Target, a type I restriction modification DNA specificity domain-containing protein from unclassified Bacteroidota (possibly a single domain of it): MQNLIKISDLFEVKYGVNLELVHIEECKSTDYNAVPFVSRSEKNNGVSAFVEKIIDIDPNPGNTLSVAGGGSVLSTFYQPIPYYSGRDLYYLIPKREMKVAEMLFYAKCISSNKYKYNYGRQANKTLKEILIPKNMNENEVFVFSKSINFIETYMNQIYKNLRR

Starting nanobody, numbered sequentially rather than by an antibody scheme: EVQLVESGGGLVRAGGSLRLSCAASLRTPRSIIFKMGWFRQDPGKEREFVAAIYVMIDIESYPDSVKGRFTISKDNARNAVYLQMNNLKPEDTAVYYCAVNSQQFSPFDQRQYWGQGTQVTVSS

Backbone model:
Amino acid sequence: MQNLIKISDLFEVKYGVNLELVHIEECKSTDYNAVPFVSRSEKNNGVSAFVEKIIDIDPNPGNTLSVAGGGSVLSTFYQPIPYYSGRDLYYLIPKREMKVAEMLFYAKCISSNKYKYNYGRQANKTLKEILIPKNMNENEVFVFSKSINFIETYMNQIYKNLRR
Amino acid sequence: EVQLVESGGGLVRAGGSLRLSCAASLRTPRSIIFKMGWFRQDPGKEREFVAAIYVMIDIESYPDSVKGRFTISKDNARNAVYLQMNNLKPEDTAVYYCAVNSQQFSPFDQRQYWGQGTQVTVSS
Repeated sequence: MQNLIKISDLFEVKYGVNLELVHIEECKSTDYNAVPFVSRSEKNNGVSAFVEKIIDIDPNPGNTLSVAGGGSVLSTFYQPIPYYSGRDLYYLIPKREMKVAEMLFYAKCISSNKYKYNYGRQANKTLKEILIPKNMNENEVFVFSKSINFIETYMNQIYKNLRR
Repeated sequence: EVQLVESGGGLVRAGGSLRLSCAASLRTPRSIIFKMGWFRQDPGKEREFVAAIYVMIDIESYPDSVKGRFTISKDNARNAVYLQMNNLKPEDTAVYYCAVNSQQFSPFDQRQYWGQGTQVTVSS
């Protein structure tokens, strides 16, 4: 019997660093100091630009899930490296060790709740309460383990080719 | 805390090759290395970026001065990074420093660590 638990039971929920992209110096993804900027978008793994690292402002940690609290509500992506973010973006830190396959599974689970947030409804106050499976089942392990290499390749292409 | 061990420098003639190595060791199990790279410095000049890799996703970065000649690679099992330097020129003569960026979640922290450097000398 598969049990459902709250997002907050499995992840620490944090509000991302809240920056405005128009006030930040954009750069190329191949620049040494380039940091991805994650917005509330559904496109490009949520990454809308690369920007120069800002002195004294640490980006959100990598190896987390980014979650849109508004805009494209509950758009959820695995972020492999540190990133800045805009308004109403949260990130999830796993409370236990998780492989990339598990992180991708939970990103899908959280995104599947989008239908509950039609007509401009926001998830800022309810994100922690959303129910997700406690564990992957055998079929889910099989499916998500097969897709890791494709997703890594896709993410590398986004990071290398994202330009304004 | 991250400790770095660099190796592979030396003297080589122009047109030759060298391979630099840098191994990182983590003292705490909560820290994660997310980027490793190499910088170089001539005496009396500013430190210059040479190569970097995001170790989780294999995104490599190079300046135009070394593209096509230098290749960075990683070994995640050893937390190690390598710099293959081909078709070396006298202008590549410098002290080469390994750099590592790490993060941890609790307490939240992001830091950069540097090696002691290894001399690379390219003779005419």

All structures and effects described here came from computational prediction, and none was measured.

## Mutant 1: S106G

After S106G, predicted affinity was lower than for the starting design, which remained the template. Neither serine nor glycine at this CDR3 position touched the target consistently. Elsewhere, binder M56 gained target P80 and binder Q110 gained target P82, while binder F108 lost target D58. These shifts did not explain the drop, though glycine may have loosened the loop.

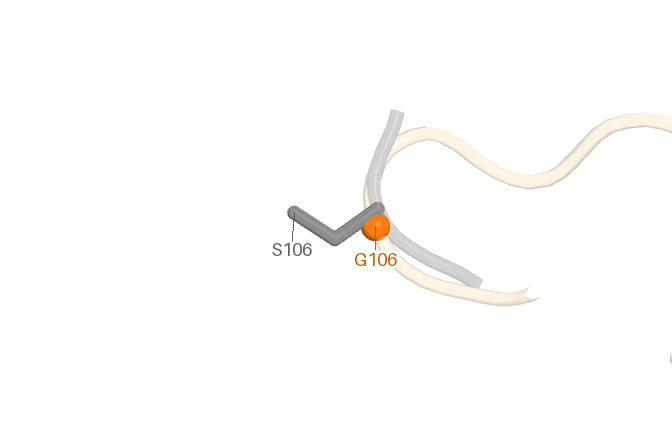
S106G, with no target residue near enough to draw; close-ups show old side chains in gray, new ones in orange and target residues in blue. Here and below, any dashes link polar atoms that lie close in one sampled model; some don't hold up in repeat predictions, and the text doesn't count them.

## Mutant 2: Y54W/M56L/S61D

The binder bearing Y54W/M56L/S61D was predicted to engage the target far less tightly than the template. In the template's CDR2, Y54 hydrogen-bonded to the backbone of target A34 and lay against target I81, S61 bonded to the backbone of target T30, and M56 only grazed the surface. The mutant could not be placed reliably, so its contacts were unknown.

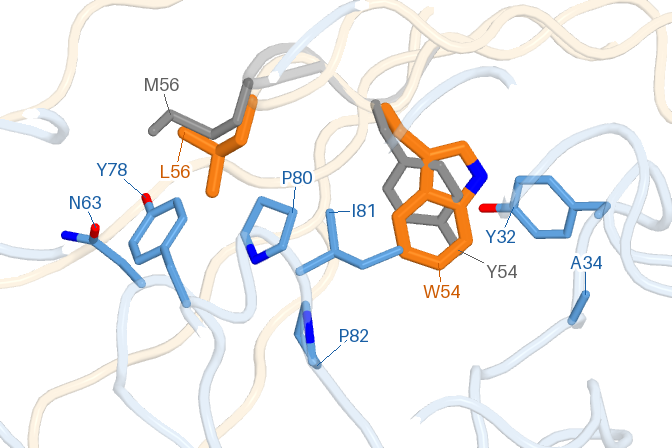
Y54W and M56L, overlaid on the template's pose, near target A34, P80 and I81.

## Mutant 3: I59T/Q103E/Q112A

In the modelled complex, I59T/Q103E/Q112A bound far less favorably than the template. Binder I59 in CDR2 had rested on helix residues N156 and Y159 of the target. In CDR3, Q103 had lain along target P61 and G62, bonding to the G62 backbone, and Q112 had bonded to target Y32, which alanine's side chain cannot do. No dependable complex emerged, and the mutations' effects could not be separated.

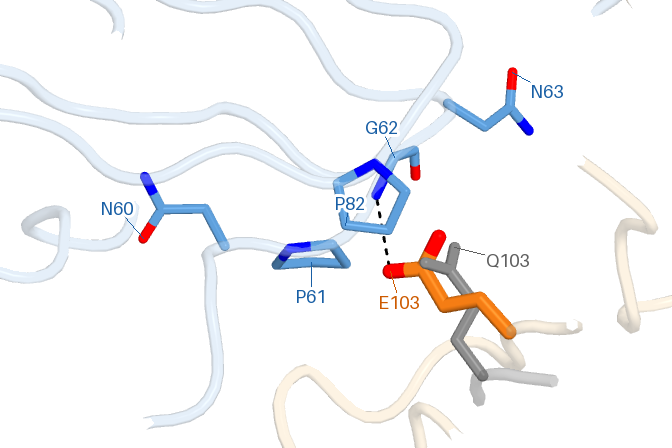
Q103E beside target P61, G62 and N63.

## Mutant 4: Y54F/S61R/Q110F

Following Y54F/S61R/Q110F, predicted binding was greatly reduced. Binder F54 kept target I81 but, lacking a hydroxyl, lost the bond to target A34. Binder R61 bonded to the backbone of target S29 instead of T30. In CDR3, F110 gave up a bond to the target P59 backbone to lie against target D58, P59 and P82. The added nonpolar contact apparently did not repay the lost hydrogen bonds, though no mutation was isolated.

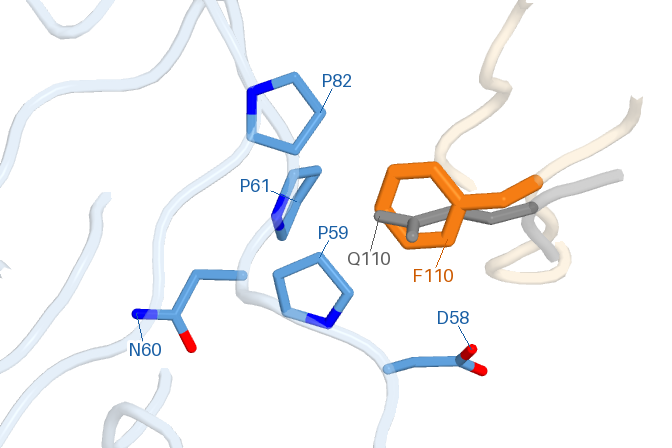
Q110F among target D58, P59 and P82.

## Mutant 5: F34G

F34G was predicted to bind far worse than the template. Binder F34 in CDR1 had rested against target P82, a favorable pairing of aromatic and proline rings. Glycine removed that surface, and the model found no trustworthy arrangement. The ring probably supported the interface, the shape of CDR1, or both.

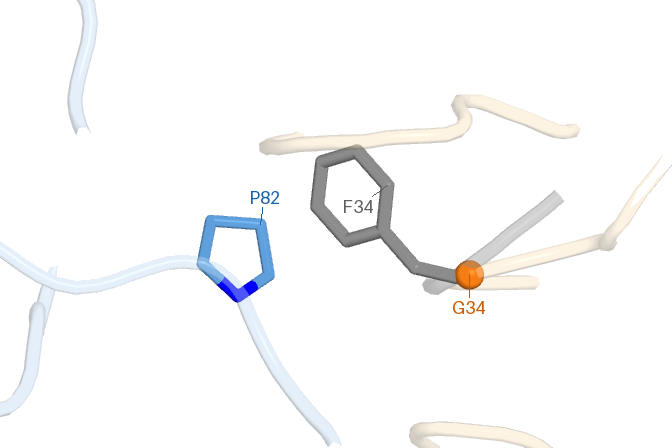
F34G next to target P82.

## Mutant 6: I32T/F34Q/F108V

After I32T/F34Q/F108V, computed affinity was much lower. In the template, I32 in CDR1 brushed target N63, F34 covered target P82, and F108 in CDR3 leaned on target D58 and P61. The mutant's placement was uncertain. Losing the F34 ring might have been enough, given F34G, but the other mutations could have contributed.

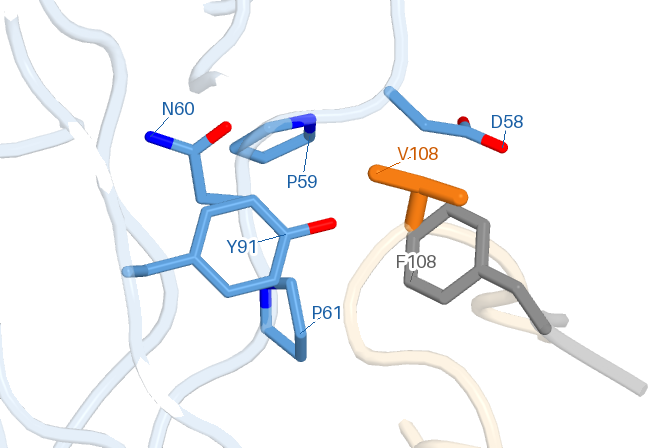
F108V, overlaid on the template's pose, near target D58 and P61.

## Mutant 7: F34P

The binder bearing F34P was expected to engage the target far less tightly than the template. Again, no reliable complex formed without the phenylalanine facing target P82. Proline stiffens a backbone and glycine loosens it, so their shared result suggested that the missing aromatic side chain was the cause.

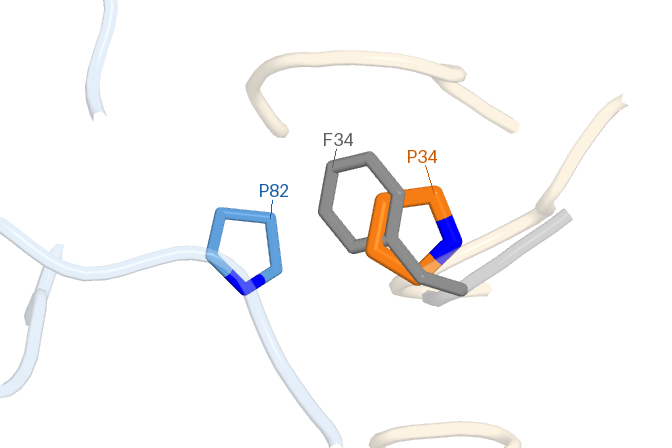
F34P next to target P82.

## Mutant 8: S61D

In the modelled complex, S61D bound far less favorably than the template, and its position was unresolved. Binder S61 had hydrogen-bonded to the backbone of target T30. Aspartate's side chain cannot donate that kind of bond, and its charge may have been repelled by nearby target D31. This mutation alone could have accounted for mutant 2, leaving the effects of Y54W and M56L open.

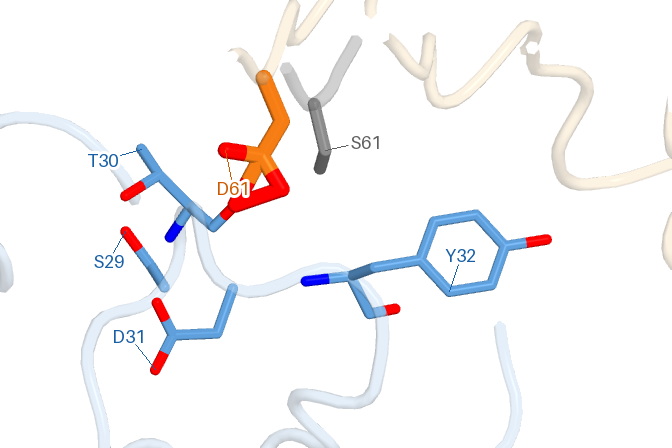
S61D beside target S29, T30, D31 and Y32.

## Mutant 9: F105T

Following F105T, predicted binding was reduced. Binder F105 in CDR3 had spanned target P61, N63, T64 and I93, whereas threonine reached only P61 and I93. Binder M56 picked up target P80 and binder I59 picked up target T30, but the smaller side chain probably left too much of its own patch uncovered.

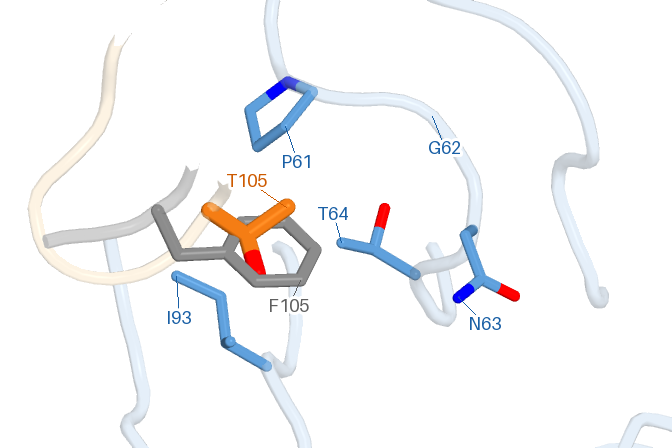
F105T among target P61, N63, T64 and I93.

## Mutant 10: I59Q

I59Q was predicted to bind about as well as the template and was not retained. Isoleucine had sat against target N156 and Y159, while glutamine only skimmed these and target S29 and T30. Close nonpolar contact from this CDR2 position therefore seemed dispensable.

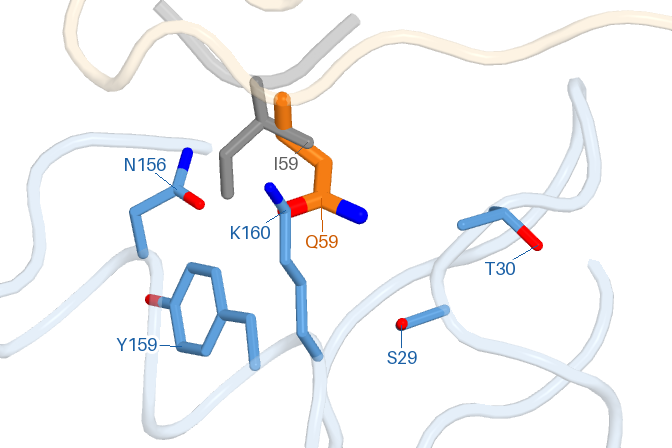
I59Q near target S29, T30, N156 and Y159.

## Mutant 11: F108R

After F108R, predicted affinity was higher, and this mutant became the template. Phenylalanine had leaned on target D58 and P61, whereas arginine only grazed D58. A positive charge may have suited that acidic neighbor, although no salt bridge appeared. The gain could also have come from new contacts of binder M56 with target P80, binder F105 with target P94, and binder P107 with target D58.

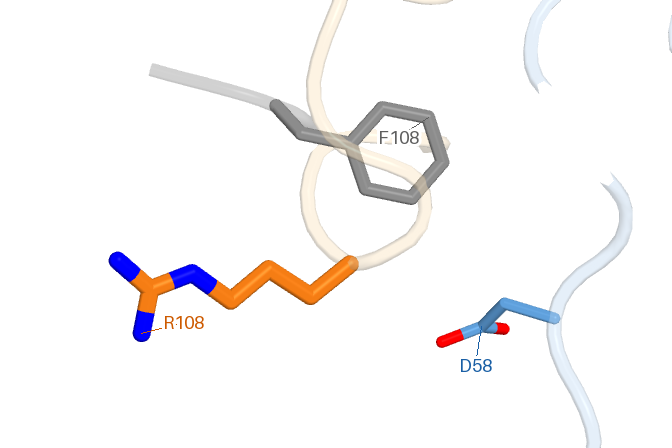
F108R near target D58, with the previous binder overlaid on the mutant's pose.

## Mutant 12: K35W/D58S/P107W

The binder bearing K35W/D58S/P107W was predicted to engage the target far less tightly than the template. Binder K35 in CDR1 had lain along target Y32 and bonded to its backbone. Binder D58 in CDR2 had lightly touched target N156, and binder P107 in CDR3 had rested on target D58 and P61. Either tryptophan could have crowded the interface, but without a credible complex this remained a guess.

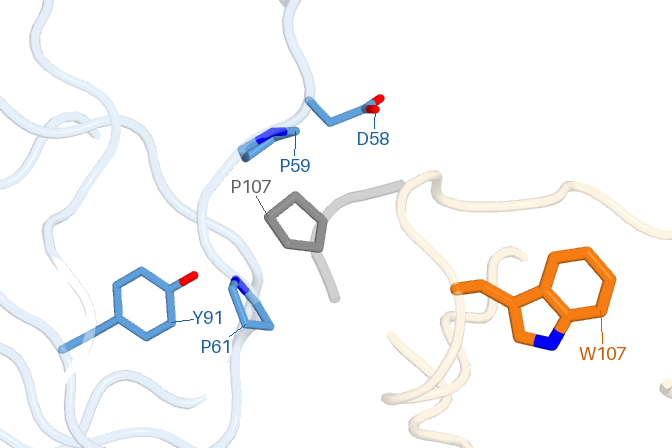
P107W, overlaid on the template's pose, near target D58 and P61.

## Mutant 13: R30E/Y54V/I57S

In the modelled complex, R30E/Y54V/I57S bound less favorably than the template. Binder position 30 in CDR1 made no lasting contact with either charge. In CDR2, V54 kept target I81 but lost the bond to target A34. Binder S57 kept target M155 and Y159 and gained a backbone bond to target N156, but lost target P80.

Elsewhere, binder R108 bonded to target Y91 and binder P107 left target D58 and P61, among other shifts. The smaller CDR2 side chains may have weakened the hold around target A34 and P80, though none was tested alone.

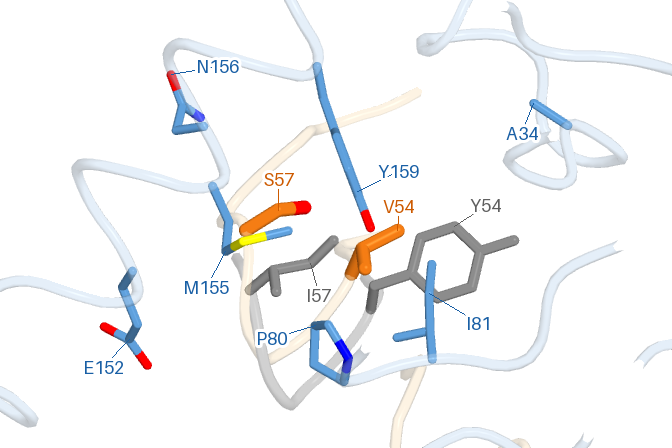
Y54V and I57S near target A34, P80, I81, N156 and Y159.

## Mutant 14: P107S

Following P107S, predicted binding was enhanced, and the template now carried F108R/P107S. Proline had rested on target D58 and P61, yet serine made no persistent contact. Removing proline's constraint may have let the binder settle differently. Binder R30 formed a salt bridge with target E12, and binder R108 reached target V17. Binder Q103 moved its hydrogen bond from the target G62 backbone to that of P59, while binder F105 lost target P94.

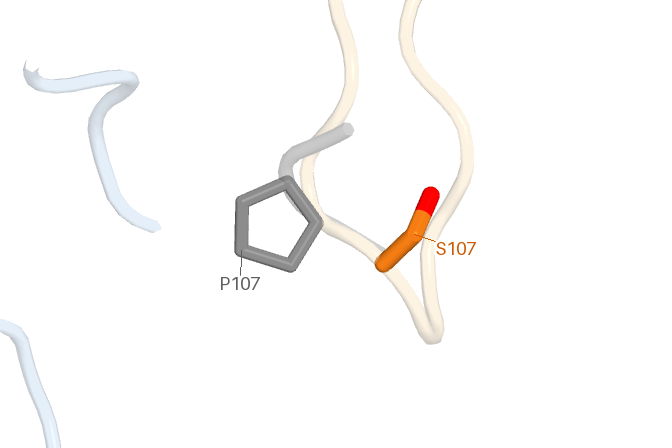
P107S, with the previous binder overlaid on the mutant's pose and no target residue near enough to draw.

## Mutant 15: I57V/I59L/D109S

I57V/I59L/D109S was predicted to bind better than the template, and all three mutations were carried forward. Binder V57 kept target I81 and Y159 and added P80. Binder L59 stayed on target Y159 but exchanged T30 and K160 for S29 and F50. In CDR3, D109S removed a negative charge close to target D58.

Binder S106 also gained a bond to target E12, while binder K35 no longer lay against target Y32. Relieved repulsion and a better nonpolar fit were both plausible, and their shares were unknown.

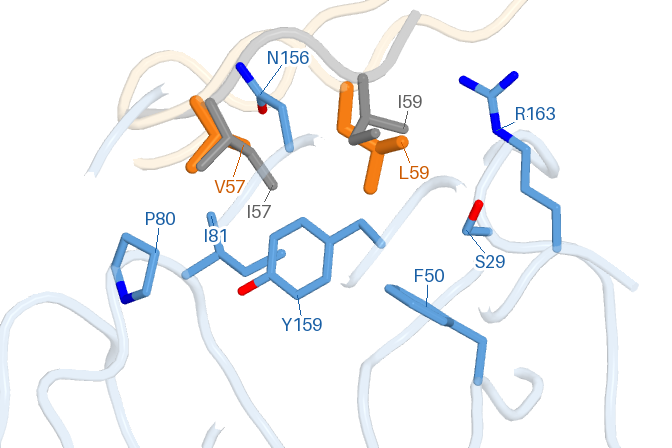
I57V and I59L near target S29, F50, P80, I81 and Y159.

## Mutant 16: E60D/Q103R/F105Y

After E60D/Q103R/F105Y, predicted affinity was much lower than the template's. Binder position 60 in CDR2 only brushed target T30 either way. Binder R103 kept target P61 but bonded to the backbone of G62 instead of P59. Binder Y105 kept target I93 and bonded to the P94 backbone, but left P61 and T64.

Binder K35 and R108 gained contacts, while binder R30 lost its salt bridge to target E12, binder I32 left target N63, and binder D58 lost a bond to target N156. The larger CDR3 side chains may have displaced the binder, though neither was isolated.

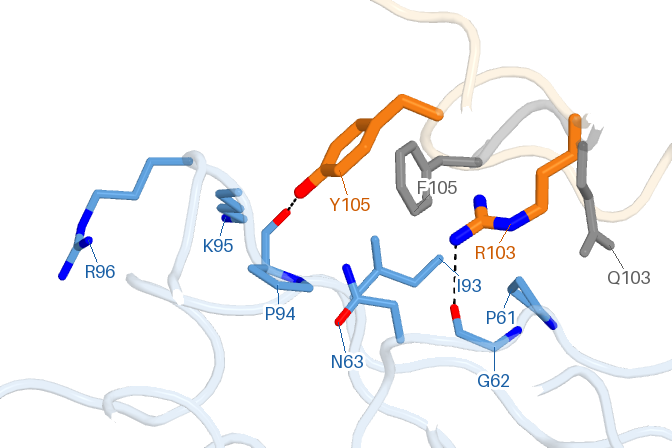
Q103R and F105Y near target P61, G62, I93 and P94, with the previous binder overlaid on the mutant's pose.

## Final design

Mutant 15 was the best overall, carrying I57V/I59L/P107S/F108R/D109S. It had a confidently modelled interface and was predicted to bind far better than the starting design.

Final sequence: EVQLVESGGGLVRAGGSLRLSCAASLRTPRSIIFKMGWFRQDPGKEREFVAAIYVMVDLESYPDSVKGRFTISKDNARNAVYLQMNNLKPEDTAVYYCAVNSQQFSSRSQRQYWGQGTQVTVSS

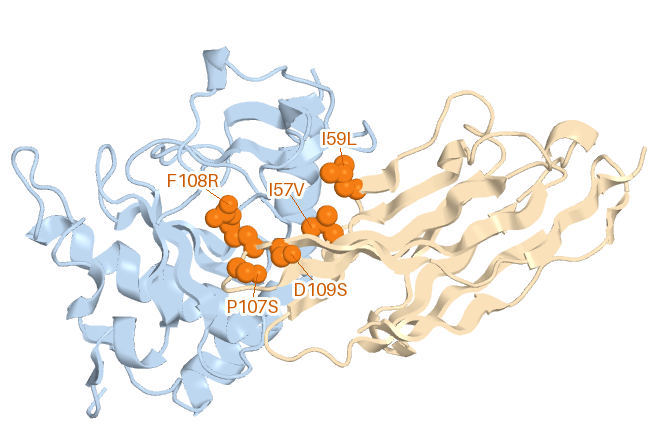
The whole final complex, with the target in pale blue, the binder in pale orange and side chains that differ from the start as orange spheres.

## What the predictions favored

The predictions favored phenylalanine at binder 34 against target P82, phenylalanine at binder 105 across target P61, T64 and I93, and serine at binder 61 bonding to the target T30 backbone. Single mutations supported each of these. Tyrosine at binder 54 also appeared preferred for its bond to target A34, although it was only changed in combinations.

Target Y32 was enclosed by binder F39, F49 and A52, with hydrogen bonds from binder K35 and Q112, none of them tested alone. Aliphatic residues at binder 57 and 59 suited the patch around target Y159, though 59 tolerated glutamine. Binder R30 and S106 supplied polar partners for target E12, as binder Q103 did for the target P59 backbone.

Near target D58, the models preferred serine to proline at binder 107, arginine to phenylalanine at 108 and, less certainly, a neutral residue at 109. They argued against removing the rings at binder 34 or 105, aspartate at 61 and glycine at 106. Combinations that put tryptophan into the interface or enlarged binder 103 and 105 together were also disfavored.